# Reshaping a nanobody for UPF0758 protein Daud_1467

The target is the MPN domain of UPF0758 protein Daud_1467 from Desulforudis audaxviator.

Target sequence: TVRTPEEAAGLVMEEMRYFDREHFWALVLNTKNRVLAVEKVSVGTLNSSSVHPRELFKNAIRRSAAALILVHNHPSGDPAPSPQDIELTQRLFEAGEIVGIKVLDHIIIGDNKFTSLKLEGLF

Starting nanobody, numbered sequentially rather than by an antibody scheme: QLQLVESGGGLVQAGGSLRLSCTASGSADNMGWFRQGPGKEREFVASINLGSGKTYYVDSVKGRFTISRDNAKNTLYLQMNSLKSEDTAVYYCAALQLYDDDLTIHWGKGTRVTVSS

Co-folded model of the target and the binder:
Amino acid sequence: TVRTPEEAAGLVMEEMRYFDREHFWALVLNTKNRVLAVEKVSVGTLNSSSVHPRELFKNAIRRSAAALILVHNHPSGDPAPSPQDIELTQRLFEAGEIVGIKVLDHIIIGDNKFTSLKLEGLF
Amino acid sequence: QLQLVESGGGLVQAGGSLRLSCTASGSADNMGWFRQGPGKEREFVASINLGSGKTYYVDSVKGRFTISRDNAKNTLYLQMNSLKSEDTAVYYCAALQLYDDDLTIHWGKGTRVTVSS
């Protein structure tokens, strides 16, 4: 189960911290916060055109997801969010509210460090 | 371009009722209502999947608000009962097309609801 940002980051840190490009994944959760799947959404510079929200939510609906936790890495090792990271998260959060699948958090993975956009109050 | 036109807003006394309407120029997969009160951020109110009819509500409106649709008229409704002063806001219709690669949320211009005591 995943109940904290630390637990979410812990699931992906060792794999994502070493990627040399940005990877965007979604942890697909049930109502008991159990991870049903890890959806690998995109590779490359993160922006609204590289993340395909249609496929994200379509797949989440197919898996009967209750919630998503978004994760992506910064190859620089610095998990500070860019304005683009914040904007994308806000859009996905609003889409999730409309669809009925909550976006609980967005975790940015750096070099053995992470940022939780939810804890930072950024969405 | 999907266009959304809201109507039905107005001034109503606390405890009263209003029905908001939103007519869409085309089809969507999900539609819903958001609202923005004075000095507040836009917040989700309710949504419906236009195919299945499944609905979702923010807790503060459950039991008081009902979202529904008339697919033949491409029209979304929000029946608002037992209105409270905190429901005062501009209400925005929103539509989501899941098959659009852009995943743009389409917004109406809004309709004002004022609840007086």

Every structure and outcome here is a computed prediction, and nothing has been measured.

## Candidate 1: Y99I

If only predicted gains in binding count, does Y99I qualify?

Result: It doesn't; predicted binding is flat, and the starting design remains our template. Tyrosine and isoleucine both merely graze target R54, so there seems little to gain or lose. Binder F34's contact with target E94 disappears without evident cost.

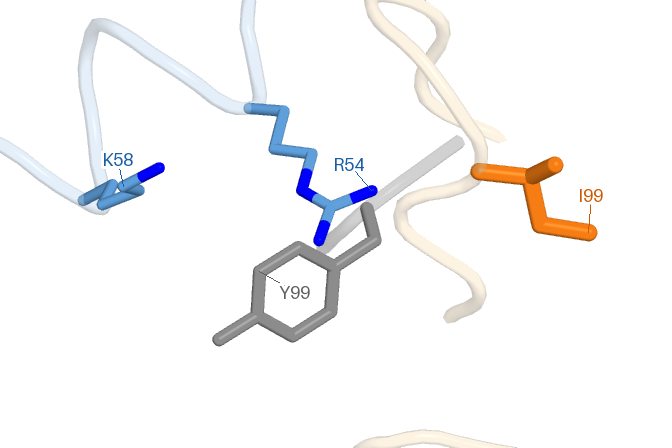
Y99I beside target R54 and K58, with the old side chain gray, the new one orange and target residues blue. Dashes in these pictures mark polar contacts in a single prediction; the description keeps to bonds found in a majority of the models.

## Candidate 2: L98I, D101F, T104Y

Do L98I, D101F and T104Y favor or disfavor binding?

Result: They strongly disfavor predicted binding. In the template, binder D101 forms a salt bridge with target R54, L98 touches the target lightly, and T104 has no stable contact. Removing the charge pair may hurt, but the candidate cannot be placed reliably, leaving the cause open.

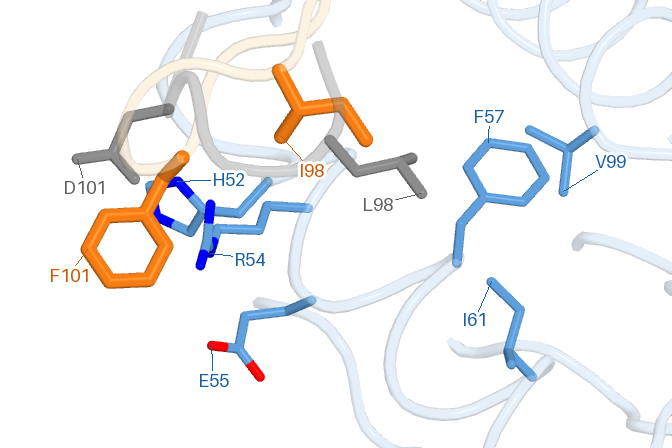
D101F and L98I near target R54, F57, I61 and V99.

## Candidate 3: S47E

Would you expect S47E to help the nanobody engage?

Result: No, it is predicted to hinder engagement. Binder S47 rests against target I98 and hydrogen-bonds to its backbone. The mutant has no dependable pose, but a long, charged glutamate plausibly fits poorly beside that hydrophobic residue.

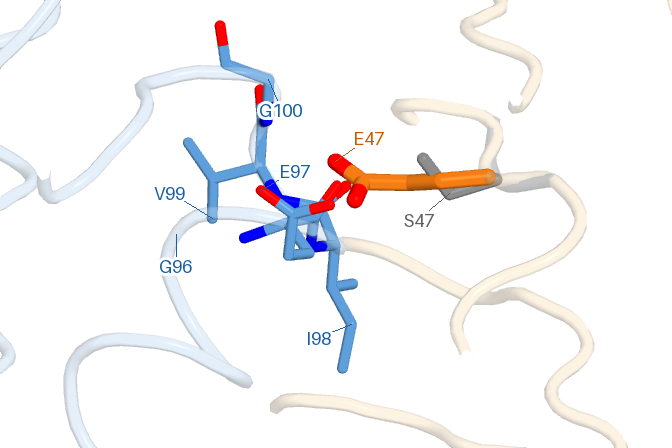
S47E, overlaid on the template's pose, near target E97, I98 and V99.

## Candidate 4: D101E, L103V

What is the binding outcome of D101E with L103V?

Result: No meaningful predicted shift, so the template stays. Binder E101 keeps the charge but loses the salt bridge to target R54. Binder V103 holds on to target P53, gives up F57 and adds a backbone hydrogen bond to R91. These changes may offset one another.

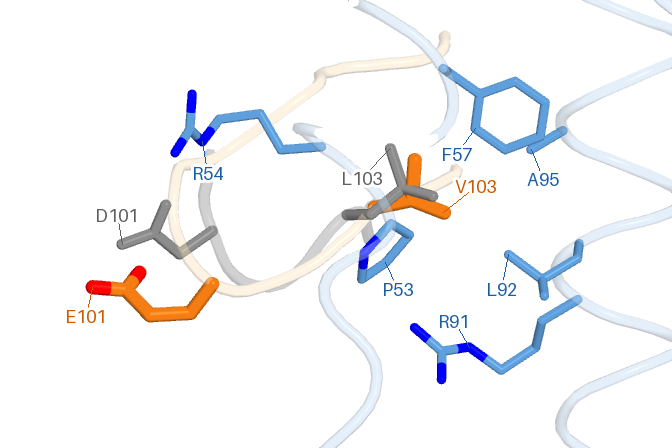
L103V and D101E near target P53, R54, F57 and R91.

## Candidate 5: K54R, Y99S, D101N

Are K54R, Y99S and D101N favorable or unfavorable together?

Result: Favorable for predicted binding, and this becomes the template. Binder S99 makes a backbone-to-backbone hydrogen bond with target R54, while N101 trades the salt bridge for packing against target S49. Binder position 54 has no stable contact before or after.

Nearby, binder L98 settles against target F57 and binder D100 gains a backbone hydrogen bond to target H52, though binder F34 leaves target E94. The loop seems to sit better, but no single mutation can take the credit.

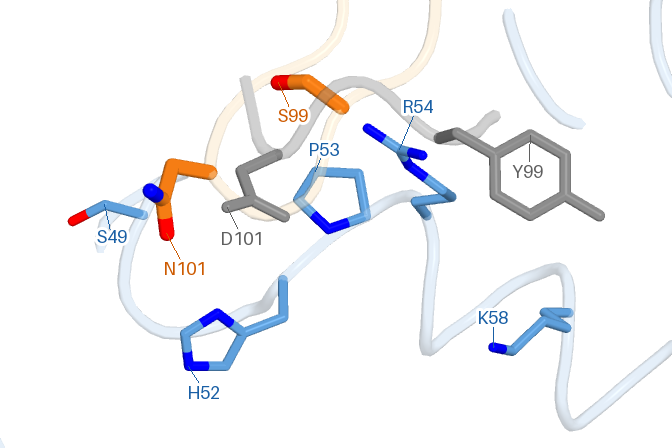
D101N and Y99S near target S49, H52 and R54.

## Candidate 6: Q97E

On a budget reserved for better binders, does Q97E make the cut?

Result: It doesn't; computed binding is about level, and Q97 stays. Neither side chain touches the target consistently, which probably explains why the added charge matters little.

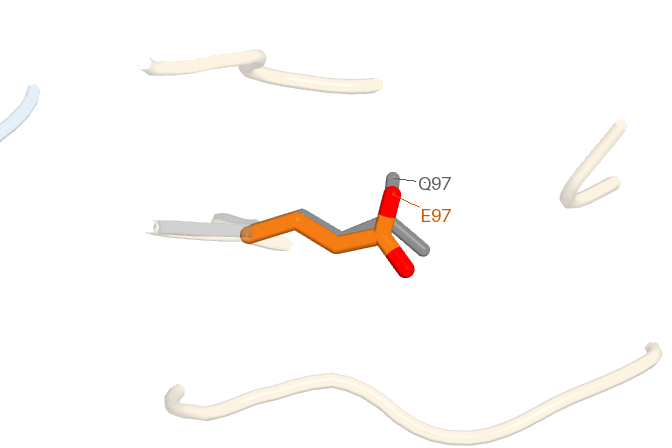
Q97E, with no target residue close enough to draw.

## Candidate 7: D100G, N101P, L103N

Do D100G, N101P and L103N work for or against binding?

Result: Against it, the prediction says. Binder L103 nestles among target P53, R91, L92 and A95, whereas polar asparagine only brushes H52 and R91. Binder P101 loses the packing against target S49, and position 100's backbone hydrogen bond moves from target H52 to R54. Binder L98 also leaves target P53 and F57. Lost hydrophobic contact is a likely cause, though glycine and proline may also reshape the loop.

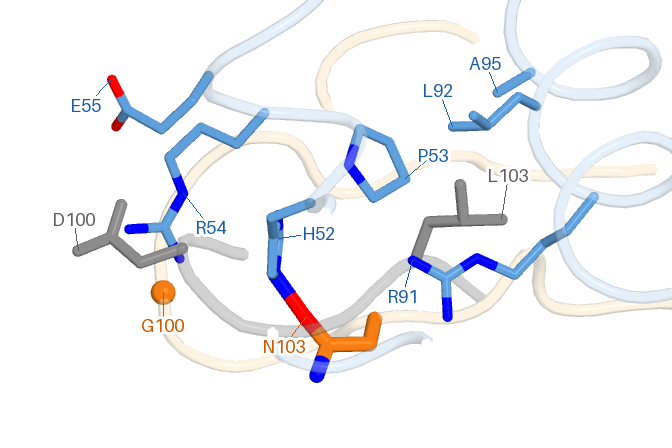
L103N and D100G near target H52, P53, R54, R91 and A95.

## Candidate 8: R54S, S99Y, N101D

Should the binder mutations R54S, S99Y and N101D help engagement?

Result: No, they are expected to hinder it greatly. Binder D101 restores the salt bridge with target R54, but Y99 leans on that arginine without serine's backbone bond. Binder position 54 still lacks stable contact. Binder L98 loses packing against target P53 and R54, and binder Y56 loses its hydrogen bond to target V99. The charge pair apparently cannot make up the difference.

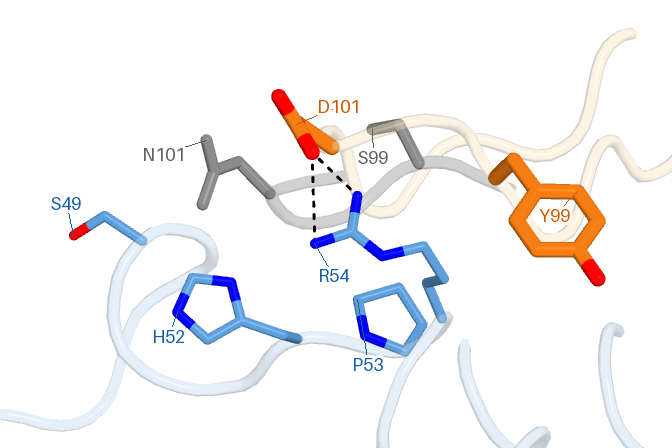
N101D and S99Y near target S49, P53 and R54.

## Candidate 9: N101T

What does N101T do to binding?

Result: It brings a predicted improvement and joins the template. Threonine keeps the packing against target S49 and adds a backbone-to-backbone hydrogen bond with it. Its branched side chain restricts backbone motion and may hold the loop in a suitable shape.

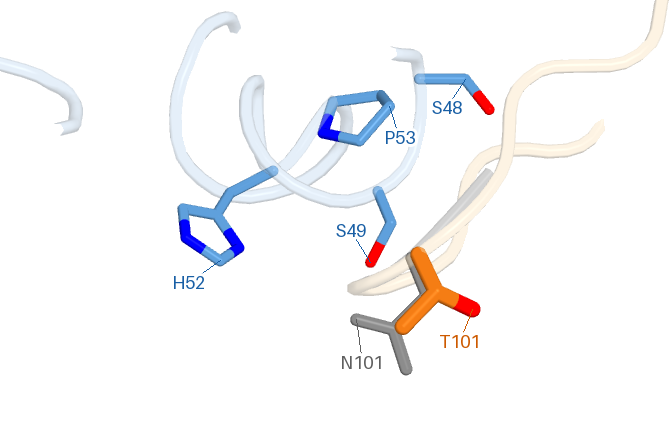
N101T near target S48, S49, H52 and P53.

## Candidate 10: D102Q

Is D102Q favorable or unfavorable?

Result: Unfavorable for predicted binding. Binder D102 forms a salt bridge with target R91, while neutral glutamine only skims P53. Binder T101 also loses both contacts with target S49, suggesting that the bridge steadies its neighbor.

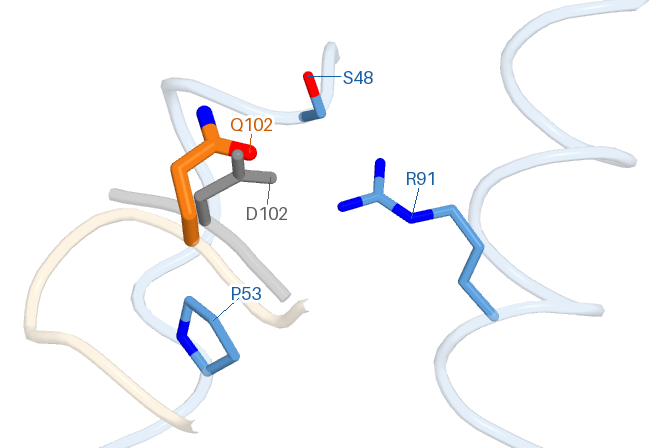
D102Q near target S48, P53 and R91.

## Candidate 11: S47D, D100Y, D102K

If we pay only for gains, do S47D, D100Y and D102K qualify?

Result: They don't; predicted binding falls sharply. No trustworthy pose emerges, so the old contacts are our only clues. D102K reverses the charge that pairs with target R91, and S47D puts a charge beside target I98. D100Y removes a possible repulsion from target E55, but any benefit is hidden.

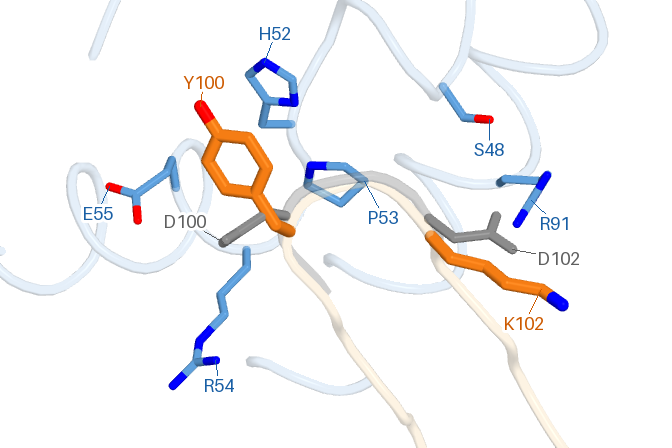
D100Y and D102K near target H52, E55 and R91.

## Candidate 12: L98Q, T101Y

Do L98Q and T101Y favor or disfavor binding?

Result: They heavily disfavor modelled binding. Polar glutamine replaces a leucine lying against target P53, R54 and F57, and bulky tyrosine replaces the threonine at target S49. Either could unseat the loop, but the new arrangement is too uncertain to tell.

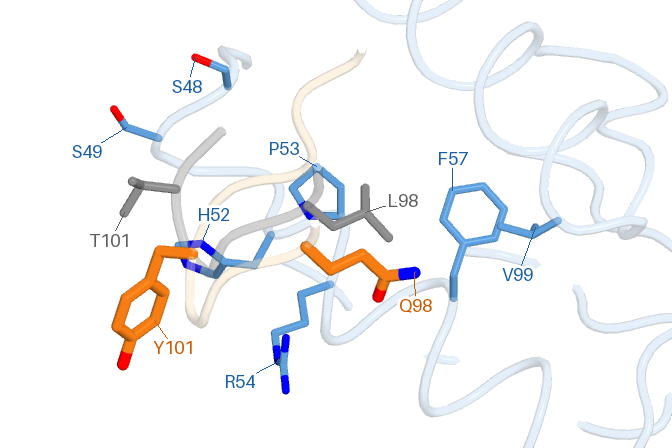
T101Y and L98Q near target S49, P53, R54 and F57.

## Candidate 13: D29W, S99Y, T101S

Would you expect D29W, S99Y and T101S to help?

Result: No, predicted engagement is far poorer. Binder D29 has no stable contact, but S99 and T101 make backbone bonds with target R54 and S49, respectively. Disturbing those is a reasonable guess, with no reliable structure to check it against.

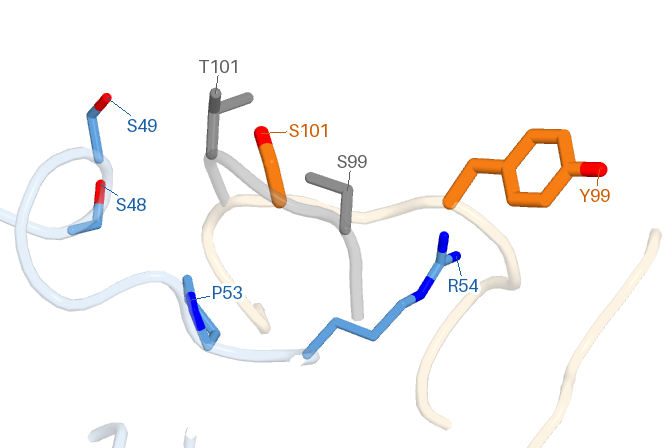
S99Y and T101S, overlaid on the template's pose, near target S49 and R54.

## Candidate 14: L98I

What is the outcome of L98I alone?

Result: A reduction in predicted binding. Isoleucine keeps the contacts with target P53 and R54 but misses F57, and binder T101 lets go of target S49. The two side chains are similarly hydrophobic, so shape probably makes the difference.

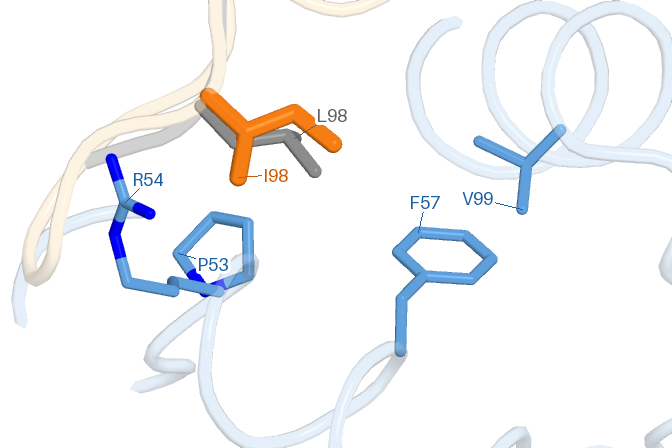
L98I near target P53, R54, F57 and V99.

## Candidate 15: N30Y, Y56N

Is the pairing of N30Y and Y56N favorable or unfavorable?

Result: Favorable in the prediction, and both enter the template. Binder Y30 covers target I98 and V99, where asparagine reaches only I98, and its ring plausibly suits this hydrophobic pair. Binder N56 keeps only glancing contact, giving up tyrosine's hydrogen bond to target V99.

The loop shifts too: binder S99 and T101 form new backbone hydrogen bonds with target R54, while L98 loses its packing. Binder F34 returns to target E94. The two mutations' contributions cannot be separated.

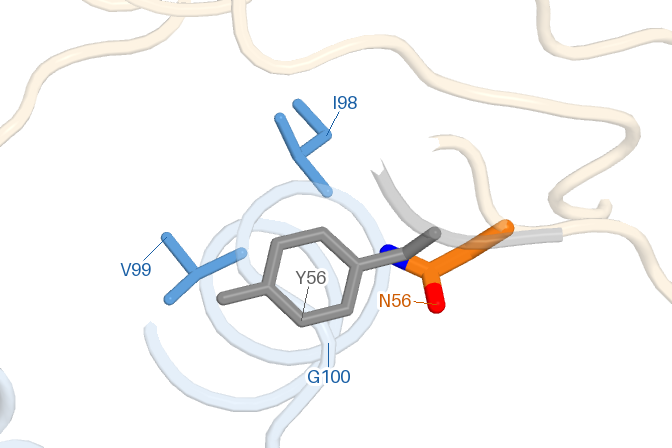
Y56N near target I98, V99 and G100.

## Candidate 16: D100Q, L103Y

With room only for improvements, do D100Q and L103Y earn a place?

Result: They don't; computed binding drops steeply. Binder position 100 grazes target R54 either way. Binder L103 lies against target P53, R54 and F57, whereas tyrosine sits against H52 and P53. Binder S99 and T101 lose their backbone bonds to target R54, despite some added packing elsewhere. The larger ring may displace the loop, although D100Q could contribute.

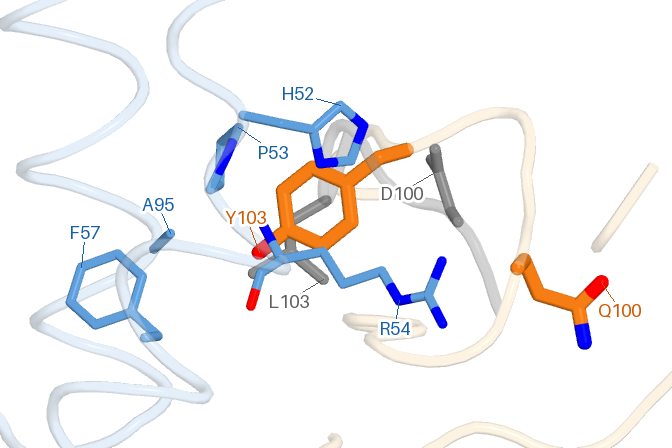
L103Y and D100Q near target H52, P53, R54 and F57.

## What this target wants

The best design is candidate 15, predicted to bind far better than the start. It carries N30Y, K54R, Y56N, Y99S and D101T.

Final sequence: QLQLVESGGGLVQAGGSLRLSCTASGSADYMGWFRQGPGKEREFVASINLGSGRTNYVDSVKGRFTISRDNAKNTLYLQMNSLKSEDTAVYYCAALQLSDTDLTIHWGKGTRVTVSS

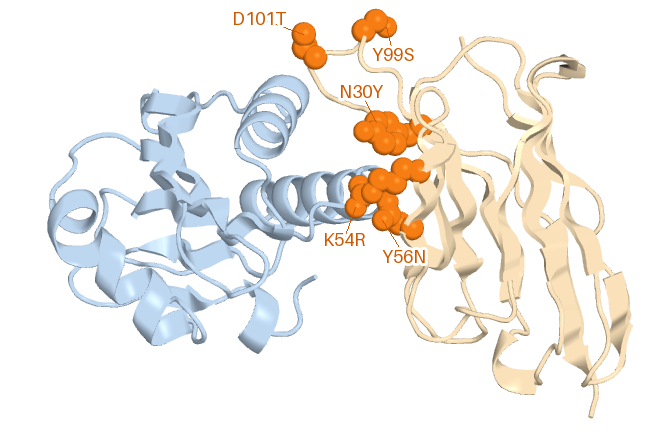
The final complex, with the target pale blue, the binder pale orange and side chains that differ from the start as orange spheres.

The predictions favor a largely hydrophobic collar around target I98, built from binder Y30, F34, L96 and I105, with small, uncharged S47 bonding to its backbone. Alongside, binder R42 pairs with target E94, W107 rests against that glutamate, and F44 meets target E97.

Around target P53, R54 and F57, they favor leucine at binder positions 98 and 103, and compact polar residues at 99 and 101, whose backbones bond to R54. A salt bridge to that arginine appears dispensable. Aspartate is preferred at binder 102, although its bridge to target R91 is not among the final contacts.

The predictions argue against an acidic residue at binder 47, isoleucine at 98 and losing the negative charge at 102. Introducing aromatics at 99, 101 or 103 also fares badly, though always in company with other mutations.